The target is a DUF3301 domain-containing protein from Gammaproteobacteria.

Target sequence: MWYWWNAKGAKELALNTTRRHCRKLELQLLDDSIALRGFWLKRDSRGRTRLWRSYNFEFSSTGDDRYQGQIVLLGLNVETIDLQTHRFES

Starting nanobody, numbered sequentially along the chain: QVKLQESGGGLVQPGESLTLSCAVSVRDFGSYDLGWYRQAPGKQREMVASILTEGGGSYLDSVKGRFTVSRDNTKNTVKLQMNSLKPEDTAIYYCNADYLEDDELYKYWGQGTQVTVSS

All structures and changes in binding described here are predictions, not measurements.

## Variant 1: L52F/G56A

L52F/G56A decreases predicted affinity relative to the starting nanobody, which remains the template for further substitutions. In the binder's CDR2, L52 lightly contacts the target helix and I81, while G56 forms a backbone hydrogen bond with target V78. The variant cannot be placed reliably, so crowding by either larger residue is only a possibility.

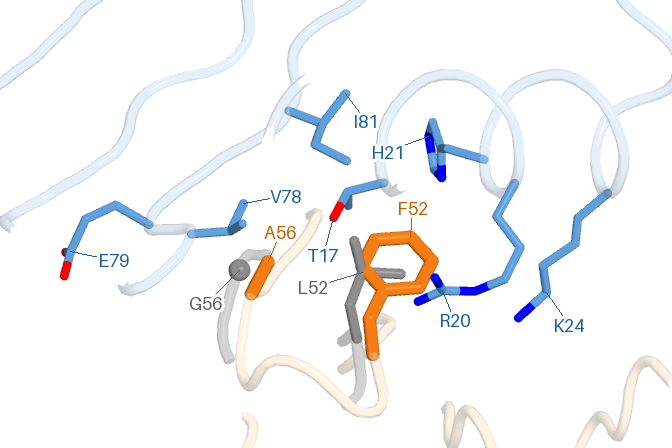
L52F/G56A near target T17, R20, H21, K24, V78, E79 and I81, with old side chains gray, new ones orange and target residues blue. Throughout, dashed lines are the polar contacts of just the one model drawn; the description keeps to bonds found in a majority of the models.

## Variant 2: G56D/D103S

With G56D/D103S, predicted affinity decreases sharply. Both original residues form hydrogen bonds through their backbones, G56 to target V78 and D103, in CDR3, to target R23. The variant's pose is uncertain, but an aspartate at 56 may fit poorly against a target strand that carries the acidic E79.

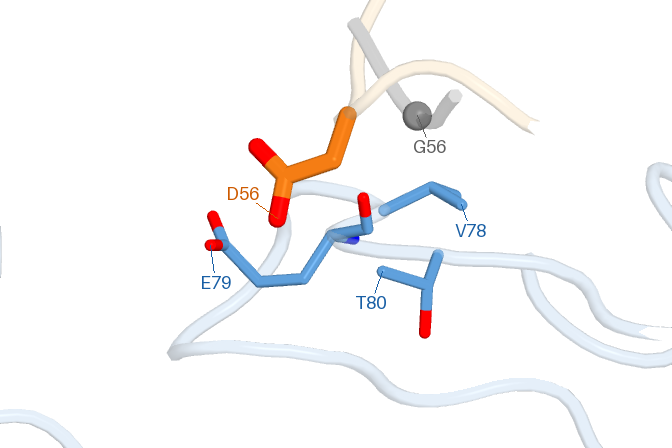
G56D overlaid on the template's pose, with target V78, E79 and T80.

## Variant 3: D33W/L105E

D33W/L105E causes a large decrease in predicted affinity. Binder D33, in CDR1, forms salt bridges with target R20 and K24, and L105, in CDR3, rests against target R23 and K24. No dependable pose emerges. Tryptophan cannot form those salt bridges and glutamate offers less nonpolar surface than leucine, so either could contribute.

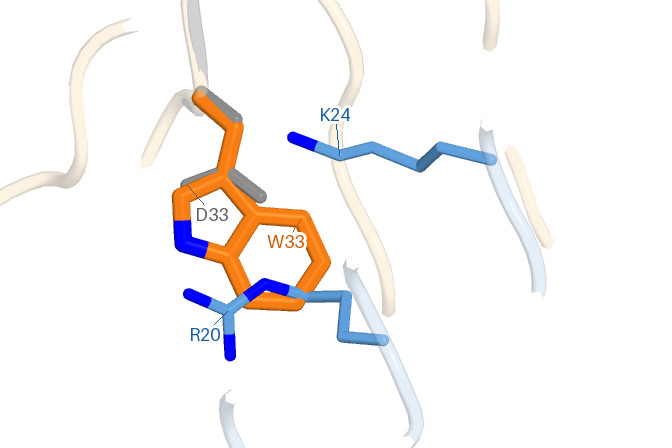
D33W overlaid on the template's pose, with target R20 and K24.

## Variant 4: D33E/S58W

For D33E/S58W, predicted affinity decreases steeply. Binder S58, in CDR2, hydrogen-bonds to target H21 and the backbone of I81. Glutamate preserves the charge at 33, whereas tryptophan replaces a small hydroxyl side chain with a bulky one. This makes position 58 a plausible cause, although the pose is too uncertain to tell.

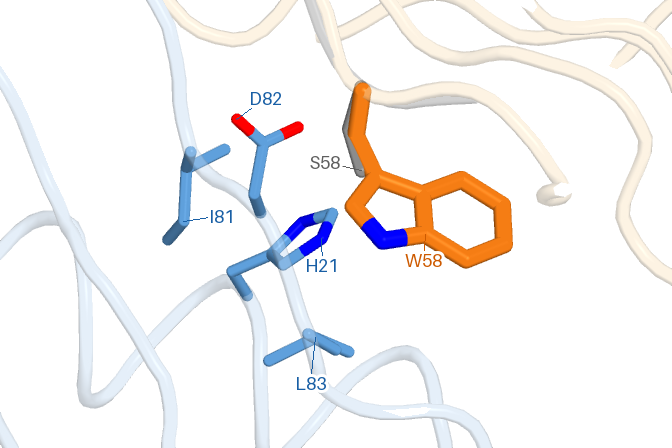
S58W overlaid on the template's pose, with target H21, I81, D82 and L83.

## Variant 5: G57T/D102G

G57T/D102G produces a large increase in predicted affinity and becomes the template. T57, in CDR2, keeps the glycine's backbone hydrogen bonds to target E79 and I81, and neither residue at CDR3 position 102 contacts the target consistently. The contacts therefore do not explain the gain. Threonine's preference for strand conformations could help, as could a more flexible CDR3.

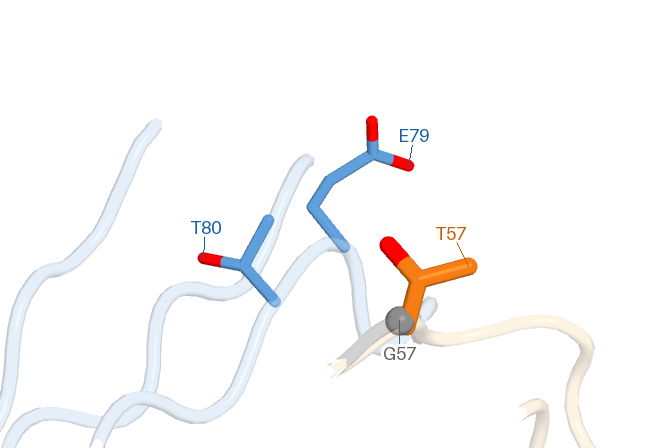
G57T beside target E79 and T80.

## Variant 6: D33S/Y59R

On the new template, D33S/Y59R greatly decreases predicted affinity. Serine removes the charge that pairs binder D33 with target R20 and K24. Arginine replaces Y59, a CDR2 residue that only grazes target D82. Lost charge pairing is a reasonable explanation, but there is no reliable pose to support it.

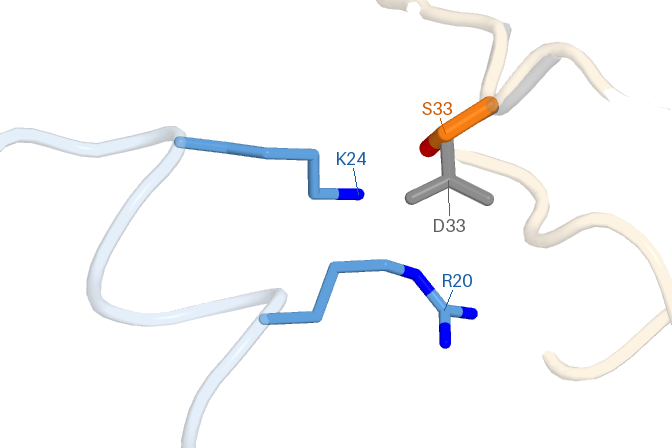
D33S overlaid on the template's pose, with target R20 and K24.

## Variant 7: D33R/L100Y

D33R/L100Y gives a large decrease in predicted affinity. In the template, binder D33 pairs with target R20 and K24, and L100, in CDR3, lies against that same arginine. Reversing the charge at 33 probably introduces repulsion. The variant's placement is unresolved, and the tyrosine's effect cannot be separated.

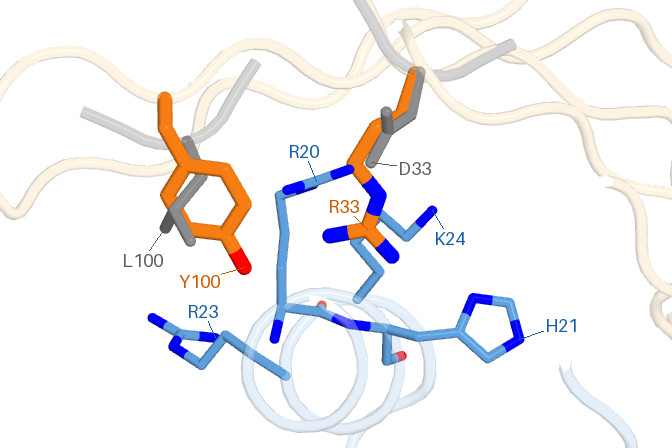
D33R/L100Y overlaid on the template's pose, with target R20, H21, R23 and K24.

## Variant 8: S58Y/L100W

With S58Y/L100W, predicted affinity increases, and both substitutions enter the template. Y58 gives up the serine's hydrogen bond to the target I81 backbone, but its ring meets H21, I81 and L83. W100 extends the leucine's contact with target R20 to R23 and K24, whose long, positively charged side chains suit an aromatic face.

Elsewhere, binder Q44 reaches target F88, L52 meets target V78, and the G102 backbone hydrogen-bonds to target R20. Binder D33 retains only its salt bridge to target K24. The broader packing appears to outweigh these losses.

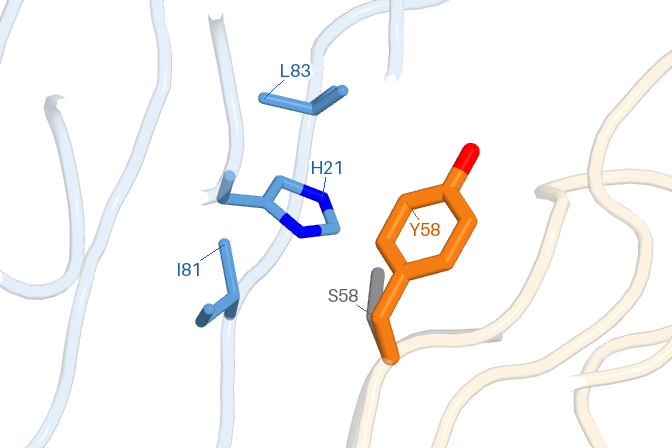
S58Y with target H21, I81 and L83.

## Variant 9: G56K/Y58R

G56K/Y58R sharply decreases predicted affinity. Long, charged side chains replace the glycine bonded to target V78 and the tyrosine covering target H21, I81 and L83. Arginine is likely a poor match for that largely nonpolar patch, and lysine may crowd the strand, but the modelled pose is unreliable.

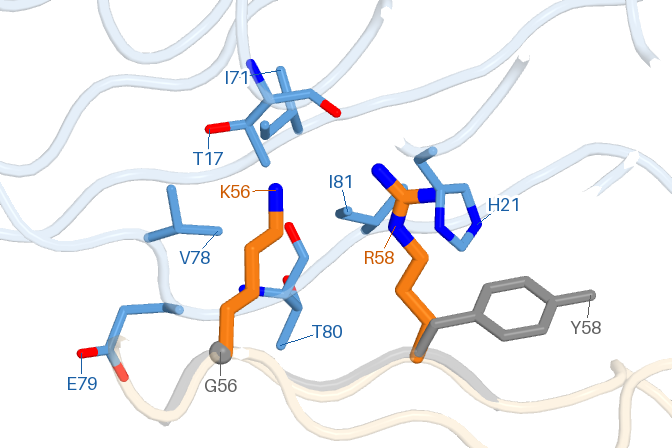
G56K/Y58R overlaid on the template's pose, with target residues including H21, V78, E79 and I81.

## Variant 10: D33E/D98S

D33E/D98S leaves predicted affinity essentially unchanged, and the template is retained. E33 preserves the salt bridge to target K24, while S98, in CDR3, largely loses the aspartate's contact with it. Binder M47 gains contact with that lysine and K107 bonds to its backbone, while Q44 leaves target F88. Either acidic residue seems acceptable at 33 in this setting.

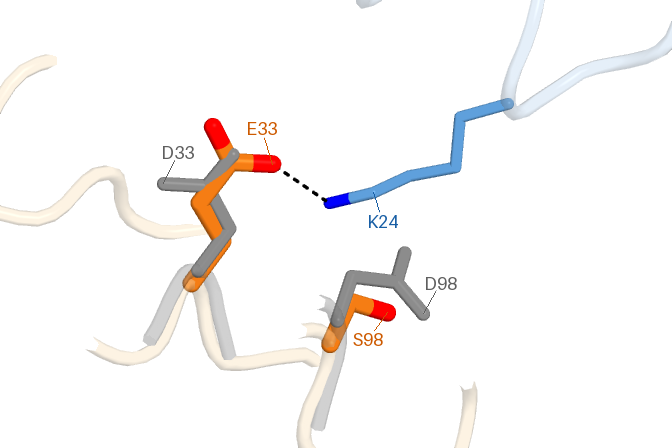
D33E/D98S with target K24.

## Variant 11: T57Y/W100Q

For T57Y/W100Q, predicted affinity decreases. Y57 maintains the backbone hydrogen bonds to target E79 and I81, but Q100 contacts only target R20, giving up R23 and K24. Binder D33 regains its salt bridge to R20, while the L52 contact with target V78 and the G102 bond to R20 disappear. Reduced coverage of the helix is a likely contributor.

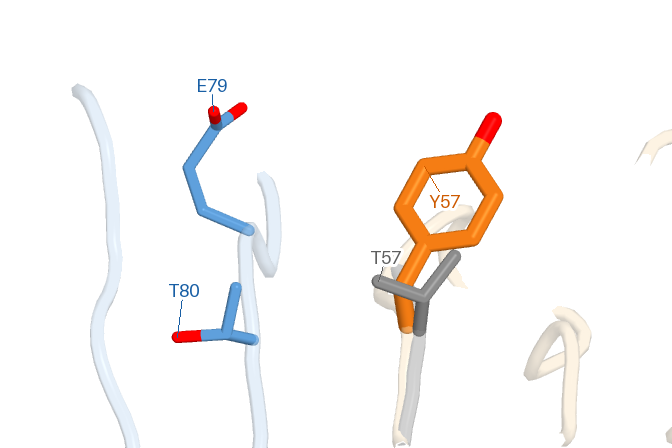
T57Y beside target E79 and T80.

## Variant 12: T57G/D103G

T57G/D103G leads to a large decrease in predicted affinity. Both template residues bind through their backbones, T57 to target E79 and I81, and D103 to target R23. Glycine can make such bonds, so the cost may come from loosening the segments that present them. With no trustworthy pose, this remains conjecture.

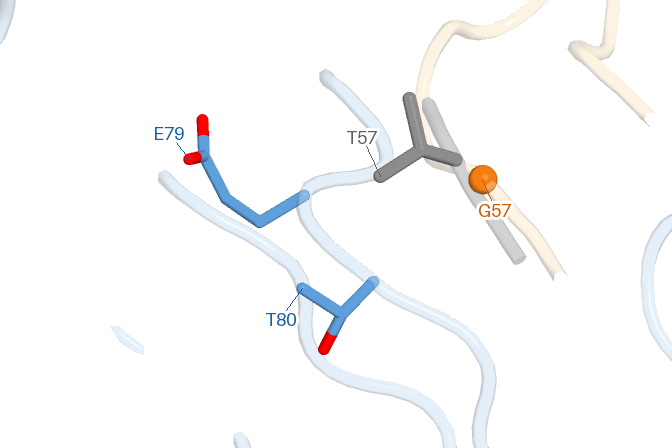
T57G beside target E79 and T80.

## Variant 13: S50D/K107R

S50D/K107R increases predicted affinity and is carried forward as the template. S50, in CDR2, and K107, in CDR3, only brush target K24. D50 now forms a salt bridge with it, and R107 lies against it and hydrogen-bonds to its backbone. Binder D98 also gains a salt bridge to this lysine, and M47 replaces L105 in contact with it. Enclosing its positive charge with acidic groups plausibly underlies the gain.

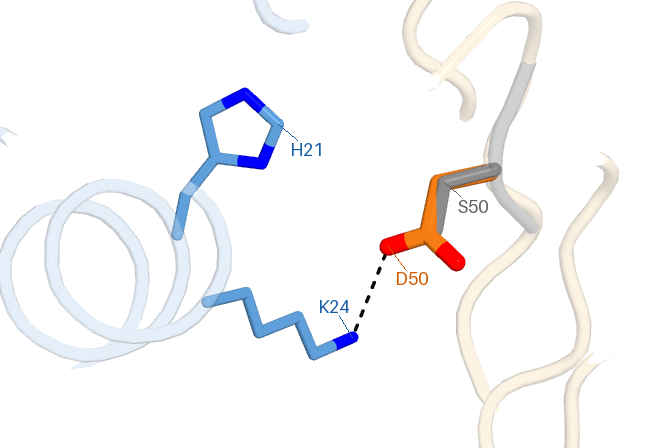
S50D with target H21 and K24.

## Variant 14: E54G/E104D

With E54G/E104D, predicted affinity stays about the same, and neither substitution is kept. Binder E54, in CDR2, pairs with target R20 in the starting design but only skims N77 in this template, and glycine makes no lasting contact. In CDR3, E104 and D104 are both marginal to target R23. Binder E46 loses contact with target F88 without evident cost.

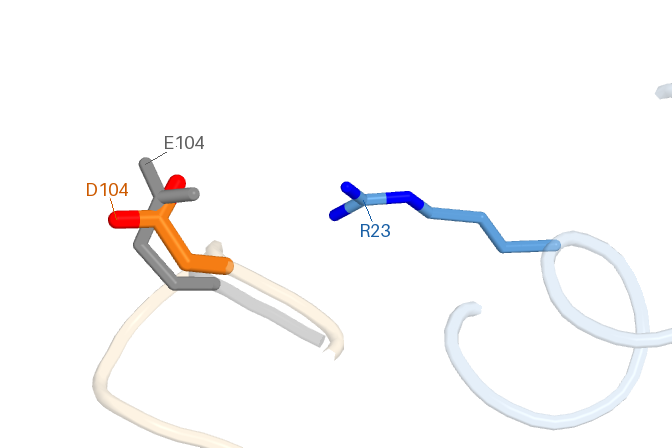
E104D near target R23.

## Variant 15: L52I/Y58G

L52I/Y58G greatly decreases predicted affinity. I52 preserves the contact with target V78, but G58 vacates the patch formed by target H21, I81 and L83. In the binder's framework, M47 loses target H21 and K24, and E46 loses F88. New contacts from binder D50 to target H21 and L105 to K24 do not compensate. Removing the aromatic ring is the likelier cause.

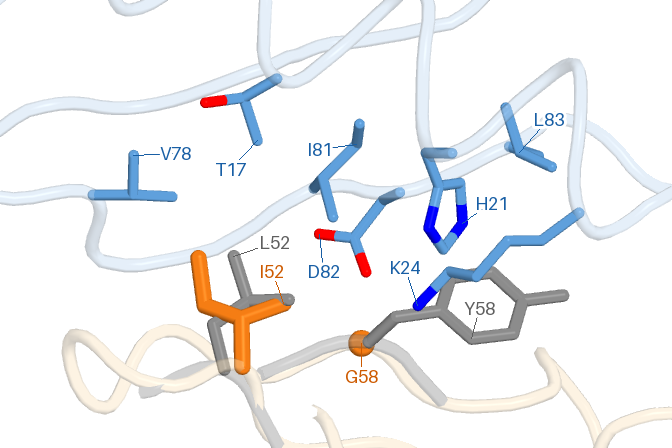
L52I/Y58G with target residues including H21, K24, V78, I81 and L83.

## Variant 16: T57G/W100L

Under T57G/W100L, predicted affinity decreases sharply. G57 keeps the backbone bond to target I81 but loses that to E79, and L100 reaches only target R20. The binder also loses the D98 salt bridge and M47 contact with target K24, and the G102 bond to R20. Although binder D33 and E54 regain salt bridges to R20, the hold on both strand and helix appears weaker.

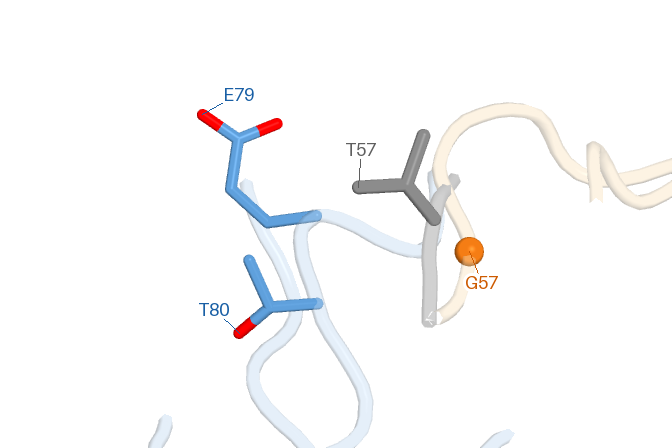
T57G with target E79 and T80.

## Variant 17: G55N/E104D

G55N/E104D has little effect on predicted affinity, so the template stands. N55, in CDR2, only skirts target V78 and E79, much as the glycine skirts V78. D104 loses the glutamate's faint contact with target R23. Both positions appear peripheral.

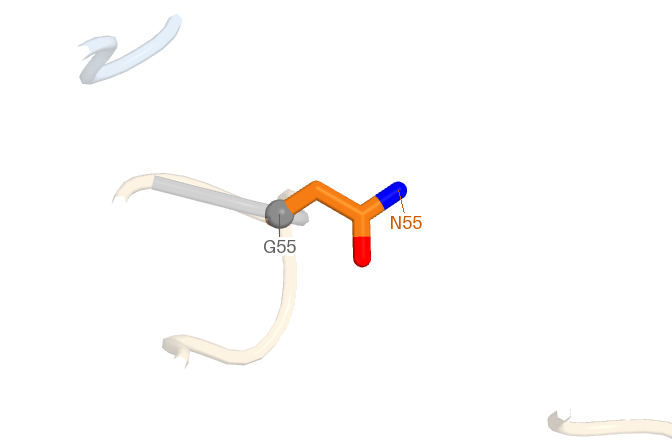
G55N, with no target residue close enough to be drawn.

## Variant 18: G56M/T57Y

G56M/T57Y results in a large decrease in predicted affinity. M56 gains side-chain contact with target V78, T80 and I81, but both positions lose their backbone hydrogen bonds to the strand. Binder L52 and E46 also lose target V78 and F88, respectively. Since Y57 keeps its bonds in variant 11, methionine is the more probable disruptor.

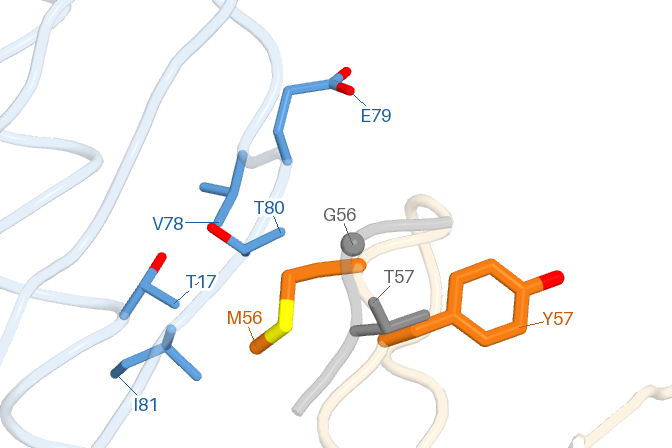
G56M/T57Y with target T17, V78, E79, T80 and I81.

## Final design and target preferences

The best design is variant 13, which carries S50D/G57T/S58Y/L100W/D102G/K107R. It shows a large increase in predicted affinity over the start, and its interface is modelled with confidence.

Final sequence: QVKLQESGGGLVQPGESLTLSCAVSVRDFGSYDLGWYRQAPGKQREMVADILTEGGTYYLDSVKGRFTVSRDNTKNTVKLQMNSLKPEDTAIYYCNADYWEGDELYRYWGQGTQVTVSS

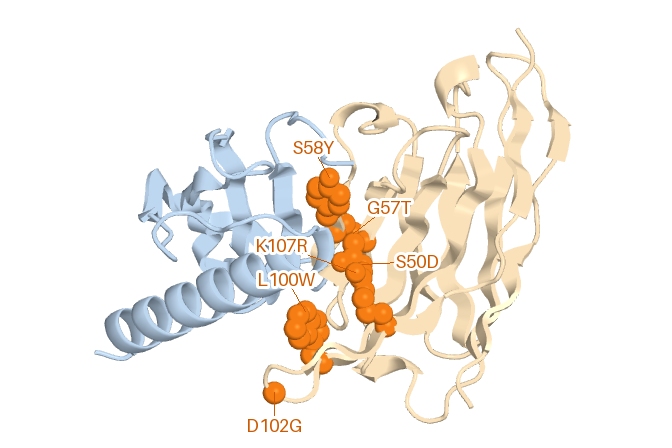
The final complex, with the target pale blue, the binder pale orange and side chains that differ from the start as orange spheres.

Because substitutions come in pairs, individual preferences are inferred. Along the target strand, the predictions favor backbone pairing with V78, E79 and I81, using glycine at binder position 56 and threonine at 57. Every variant that replaces G56 has lower predicted affinity. The neighboring patch of target H21, I81 and L83 suits tyrosine at 58, whereas variants carrying glycine, arginine or even tryptophan there fare poorly.

On the target helix, the predictions favor acidic residues at binder positions 33, 50 and 98 around K24, arginine at 107 to reach its backbone, and tryptophan at 100 across R20, R23 and K24. The backbones of binder G102 and D103 add bonds to target R20 and R23. Framework contacts, including M47 against the helix and K64 with target D82, complete the interface, while binder positions 54, 55 and 104 tolerate the changes tried.

Overall, the predictions argue against removing the negative charge at 33, shrinking the aromatic residues at 58 and 100, or adding a side chain at 56 at the expense of backbone pairing.